The target is Tubulin-specific chaperone A from Gamasina.

Target sequence: MSSKPDPRLRTIKIKSGTVNRLAKEVVAYQKESVREEERLAKMKSEGQEENRIKLQEKVILESQMMIPDCRKRLITAWEELEALLSSEKDLEENEDYISARKILDEAQPQLA

Starting minibinder: GLDEEFRELIERIRVLAEIYEAGEMTEEQRRRLVRALKLFRKFMASGEYEELFREEADPELARRIIELAEEHQ

All structures and binding outcomes here are computed predictions, and none comes from a laboratory measurement.

What does tyrosine in place of Glu18, on the binder's first helix, do to the starting design?

Result: a large predicted gain. Glu18 forms a salt bridge with target Lys58. Tyrosine gives that up but still lies against the lysine and also reaches target Leu55, while binder Ile19 adds contacts with target Lys58 and Glu62. Covering these side chains with a ring appears to be worth more than the charge pair. This design becomes the reference, the best so far, on which the next trial builds.

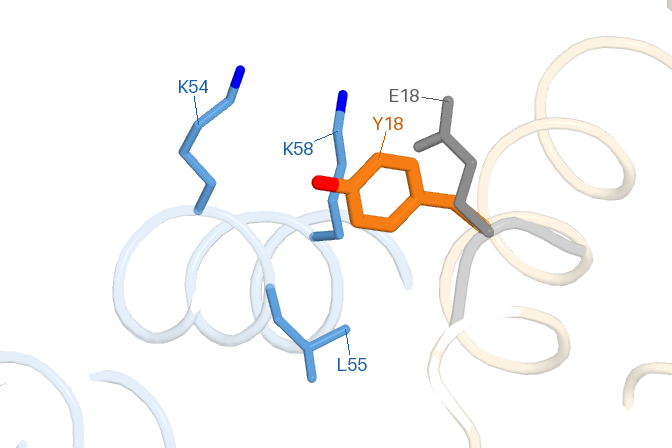
Tyrosine in place of Glu18 near target Lys54, Leu55 and Lys58, with the old side chain gray, the new one orange and target residues blue. The close-ups each come from a single predicted structure, whose polar contacts are dashed; only those that persist from model to model count as bonds in the text.

What if the binder takes aspartate in place of Tyr18, glutamate in place of Ile19 and tryptophan in place of Glu24?

Result: the variant scores far below the reference, with no reliable binding pose. Acids replace side chains that covered target Leu55, Lys58 and Val59, plausibly a poor fit for that nonpolar surface, but the mutations cannot be judged separately.

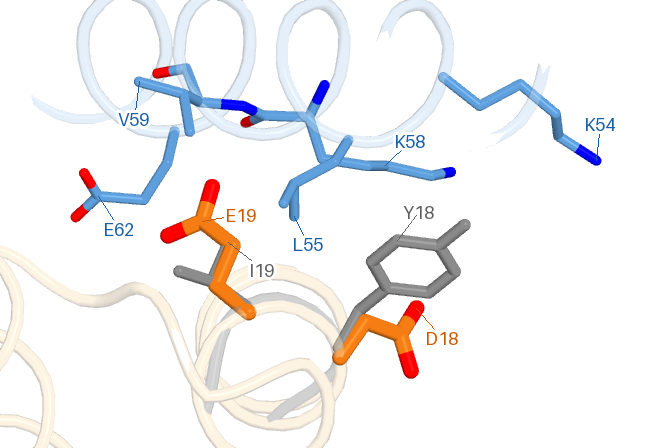
Aspartate at 18 and glutamate at 19, overlaid on the earlier pose, with target Leu55, Lys58, Val59 and Glu62.

How does alanine in place of Glu24, in the binder's loop, fare?

Result: essentially no predicted change. Alanine keeps the contact with target Leu55 and loses the salt bridge to target Arg52, which therefore seems dispensable. The reference keeps Glu24.

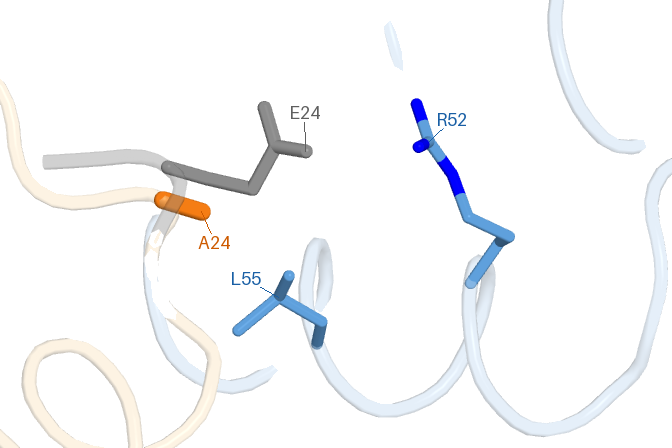
Alanine in place of Glu24, with target Arg52 and Leu55.

What about aspartate in place of the binder's Ile19?

Result: a large predicted loss, and the binder cannot be placed with confidence. Isoleucine rests against target Lys58, Val59 and Glu62. Aspartate probably offers too little nonpolar surface, and it brings a negative charge near Glu62.

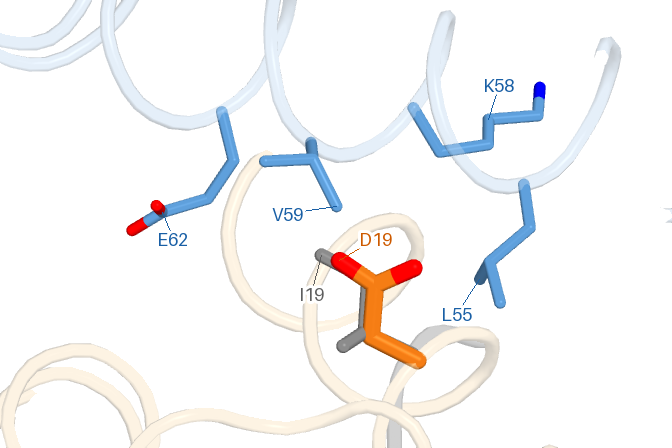
Aspartate in place of Ile19, overlaid on the earlier pose, with target Leu55, Lys58, Val59 and Glu62.

On the binder's second helix, what follows from phenylalanine in place of Arg32?

Result: it underperforms badly in silico, leaving the pose uncertain. The arginine touches target Tyr29 and Met66 and forms salt bridges with target Glu32 and Glu62. A ring might supply nonpolar contact, but it cannot pair with those acids.

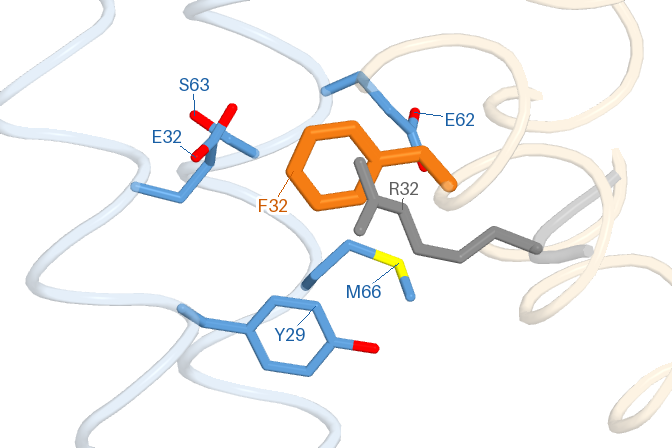
Phenylalanine in place of Arg32, with target Tyr29, Glu32, Glu62 and Met66.

How does the binder do with alanine in place of Glu24, leucine in place of Met25 and arginine in place of Gln29?

Result: it scores above the reference. Gln29 only grazes target Val59 and Glu62, whereas Arg29 forms salt bridges with target Glu32, Glu36 and Glu62 and a hydrogen bond to Ser63. Binder Ile19 loses its contact with Glu62. Ala24 made little difference alone, and position 25 has no lasting target contact before or after, so arginine is the likeliest contributor, though it is not tested by itself. All three mutations enter the reference.

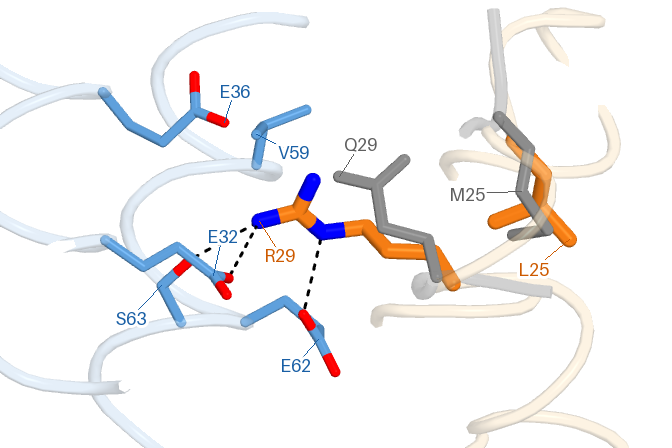
Arginine at 29 and leucine at 25, with target Glu32, Glu36, Glu62 and Ser63.

With that reference, what does methionine in place of the binder's Arg32 do?

Result: the prediction is a large loss, with no dependable pose. Methionine is long and flexible like arginine, but cannot keep the salt bridges to target Glu32 and Glu62. Taken with the phenylalanine trial, this suggests that the charge matters, even with Arg29 nearby.

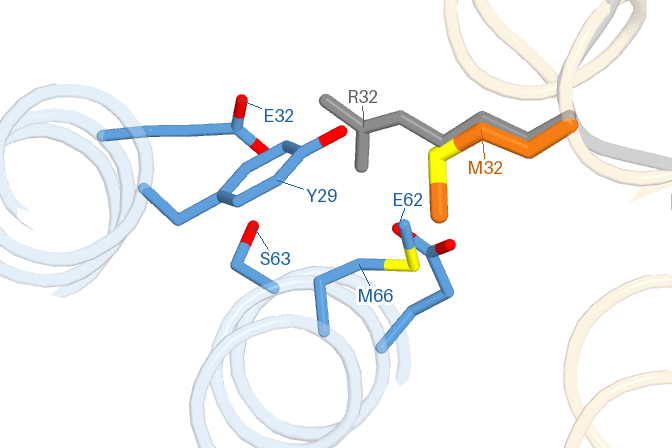
Methionine in place of Arg32, overlaid on the earlier pose, with target Glu32, Glu62 and Met66.

Back on the binder's first helix, how does isoleucine in place of Glu11 compare?

Result: it scores far below the reference. Both side chains touch target Met65. Binder Val15 loses its own contact with Met65, while binder Arg29 gains a hydrogen bond to the backbone of target Val59. These small shifts do not explain so large a drop.

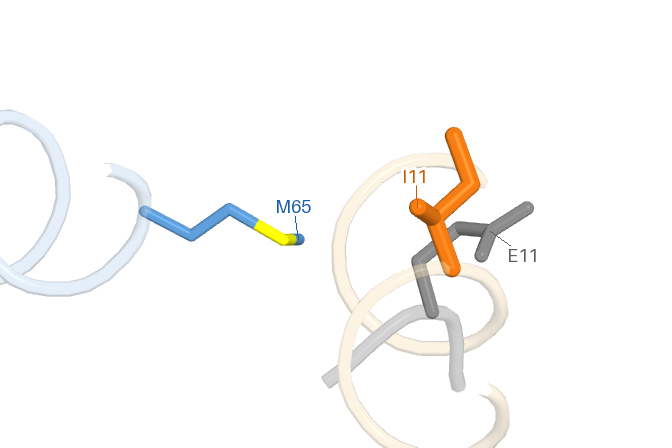
Isoleucine in place of Glu11, with target Met65.

What happens when the binder has glutamate in place of Tyr18, glutamine in place of Arg29 and glutamate in place of Arg32?

Result: a large predicted loss, with no settled pose. Positions 18 and 29 return to their starting residues, and position 32 now presents an acid where arginine paired with target Glu32 and Glu62. Repulsion is plausible, but its share cannot be separated from the removal of the ring and Arg29.

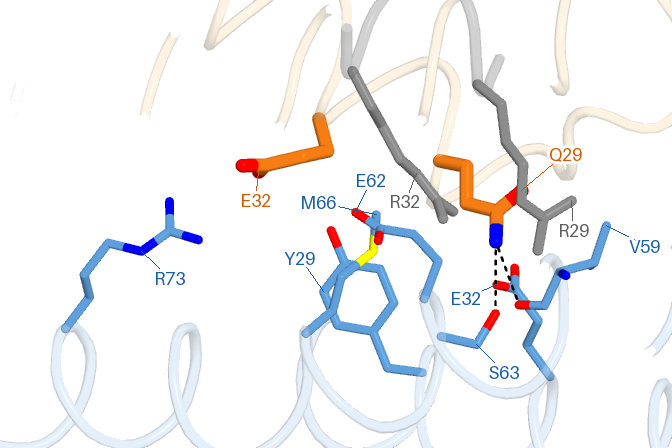
Glutamine at 29 and glutamate at 32, with target Tyr29, Glu32, Glu62 and Ser63.

What is the effect of phenylalanine in place of the binder's Leu16?

Result: it underperforms by a wide margin in silico. The ring touches target Glu62, as leucine does, but binder Arg29 loses its hydrogen bond to target Ser63. The extra bulk may disturb the arginine's fit.

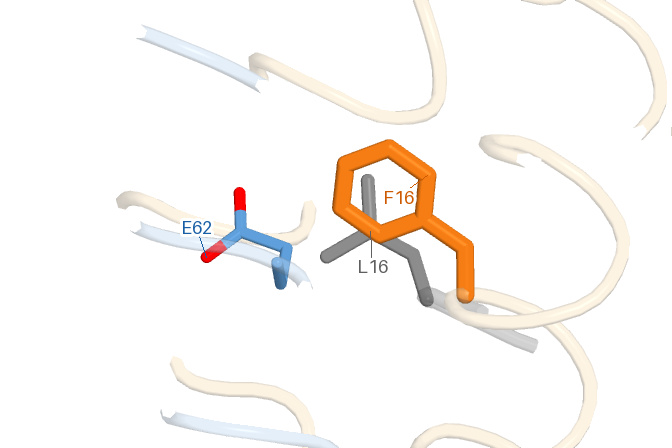
Phenylalanine in place of Leu16, with target Glu62.

And valine in place of the binder's Ile19?

Result: the design falls far below the reference, and no trustworthy pose emerges. Isoleucine here contacts target Lys58 and Val59, and valine is just one carbon smaller. Since aspartate also loses, the position seems to need reach as well as nonpolar character.

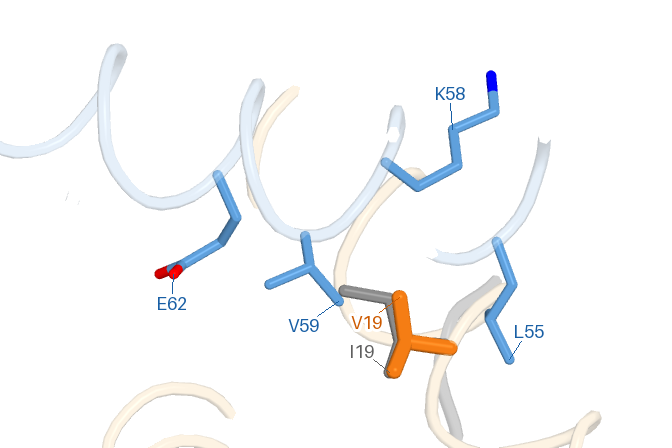
Valine in place of Ile19, with target Leu55, Lys58, Val59 and Glu62.

How does the binder respond to arginine in place of Leu16, asparagine in place of Glu28 and serine in place of Arg29?

Result: a large predicted loss, with the binding mode unresolved. Asparagine removes a negative charge near target Glu32, but serine cannot reproduce Arg29's salt bridges, and Arg16 adds length beside target Glu62. No single mutation can be blamed.

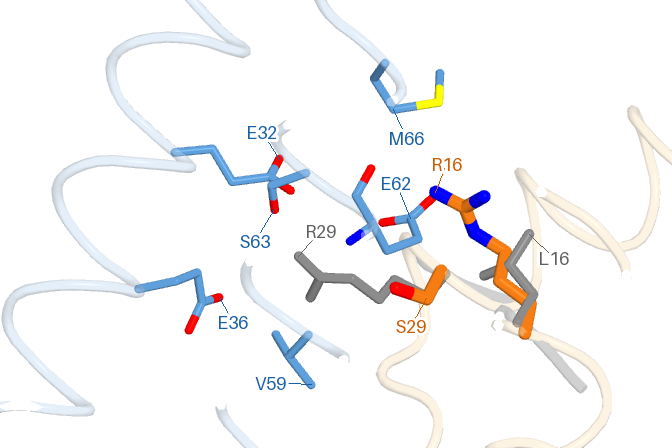
Arginine at 16 and serine at 29, overlaid on the earlier pose, with target Glu32, Glu36, Glu62 and Ser63.

What comes of alanine in place of the binder's Leu16?

Result: it outperforms the reference in silico. Alanine hardly reaches target Glu62, yet other binder residues gain: Ile19 recovers its contact with Glu62, Arg12 meets target Asp69, and Arg29 hydrogen-bonds to the backbone of target Val59. A small side chain may let the helices settle closer, which also fits the loss with phenylalanine. Ala16 joins the reference.

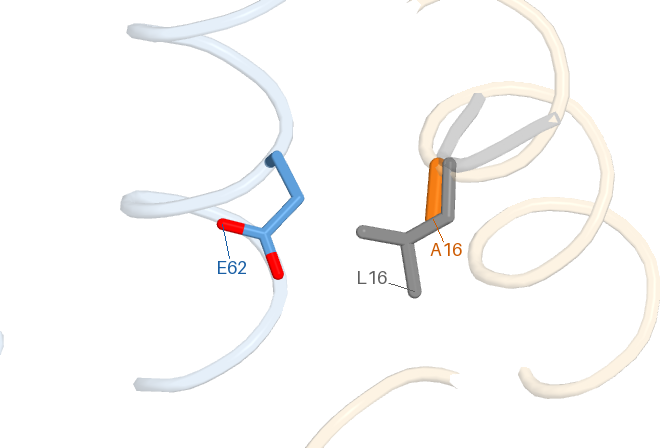
Alanine in place of Leu16, with target Glu62.

What if the binder carries leucine in place of Glu11, histidine in place of Val15 and proline in place of Ala24?

Result: it scores far below the reference and has no convincing pose. Val15 nestles among target Lys58, Leu61, Glu62 and Met65, where histidine may be too large and polar. The binder's contacts with target Met65 at position 11 and Leu55 at position 24 are also at stake, so the cause stays open.

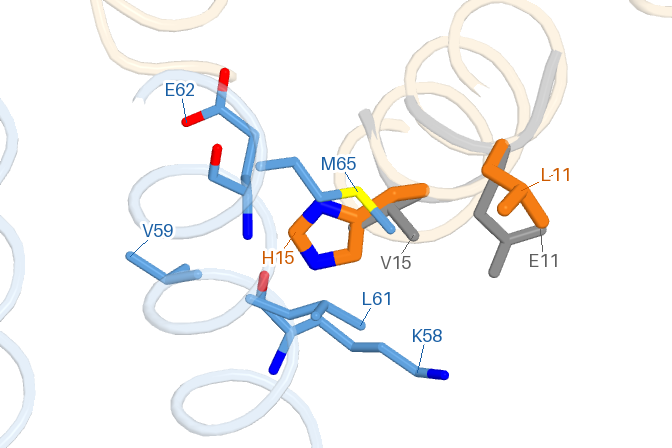
Leucine at 11 and histidine at 15, overlaid on the earlier pose, with target Lys58, Leu61, Glu62 and Met65.

How does leucine in place of Ala22, near the end of the binder's first helix, turn out?

Result: a large predicted loss. Alanine sits against target Leu55, while the bigger leucine only brushes it, and binder Ile19 picks up a contact there. The space may suit only a small residue.

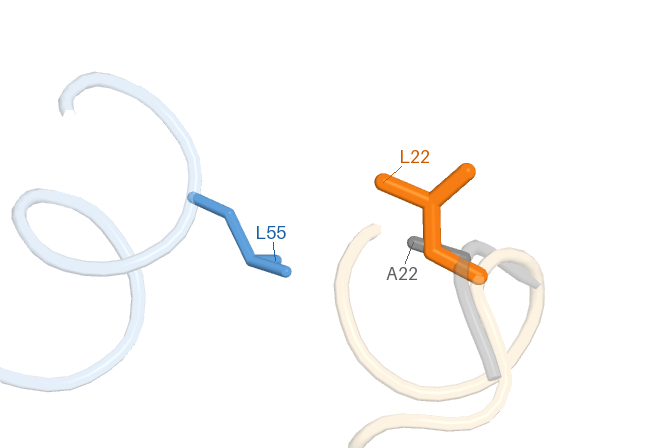
Leucine in place of Ala22, with target Leu55.

What does phenylalanine in place of the binder's Arg14 bring?

Result: it underperforms the reference in silico. Arg14 lies near the like charge of target Lys58. Phenylalanine removes that pairing but finds no steady partner, and binder Glu11 loses its contact with target Met65. Any relief from repulsion is apparently outweighed.

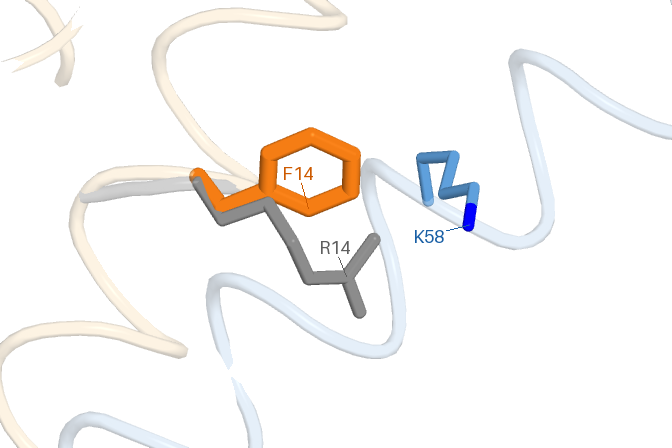
Phenylalanine in place of Arg14, with target Lys58.

Where does the binder stand with methionine in place of Glu11, threonine in place of Tyr18 and asparagine in place of Arg29?

Result: far below the reference, without a credible predicted pose. Threonine lacks the ring that covers target Leu55 and Lys58, asparagine lacks the charge that pairs with target Glu32, Glu36 and Glu62, and the residue facing target Met65 changes too. Any of these could contribute.

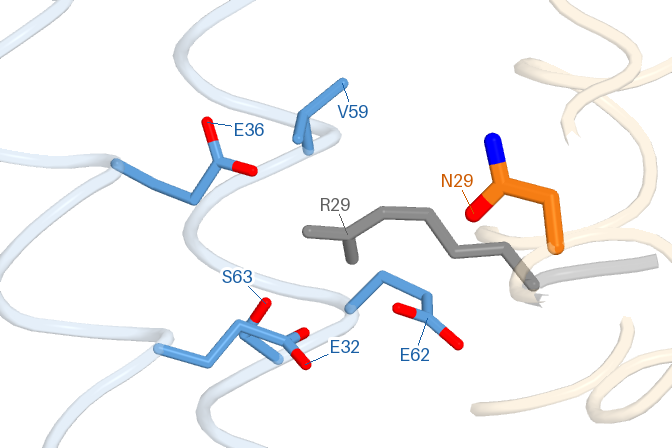
Asparagine in place of Arg29, overlaid on the earlier pose, with target Glu32, Glu36, Glu62 and Ser63.

The best design overall carries Ala16, Tyr18, Ala24, Leu25 and Arg29. It scores far above the start, and its interface is predicted with confidence.

Final sequence: GLDEEFRELIERIRVAAYIYEAGALTEERRRRLVRALKLFRKFMASGEYEELFREEADPELARRIIELAEEHQ

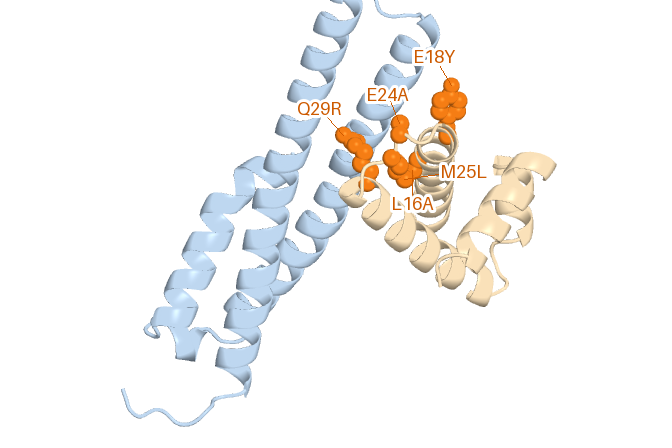
The final complex, with the target pale blue, the binder pale orange and side chains that differ from the start as orange spheres.

The predictions favor a binder that fits the target's stretch from Leu55 to Met65 closely. That means tyrosine at binder position 18 over target Leu55 and Lys58, isoleucine at 19 against target Lys58, Val59 and Glu62, and small alanines at 16 and 22. Binder Val15 sits centrally on this surface, though it is never varied alone.

They also favor positive charge toward the target's acidic patch of Glu32, Glu36 and Glu62, supplied by binder Arg32 and, on less direct evidence, Arg29. Further along, binder Arg12 pairs with target Asp69 and binder Glu8 with target Lys72, both untested. Binder position 24 accepts glutamate or alanine.

The changes to avoid in the binder, by these predictions, are added bulk at 16 or 22, a shorter or acidic residue at 19, and an uncharged one at 32. Glu11 and Arg14 also do better than the hydrophobic replacements tried, so a nonpolar side chain seems useful only where it fits the target's shape.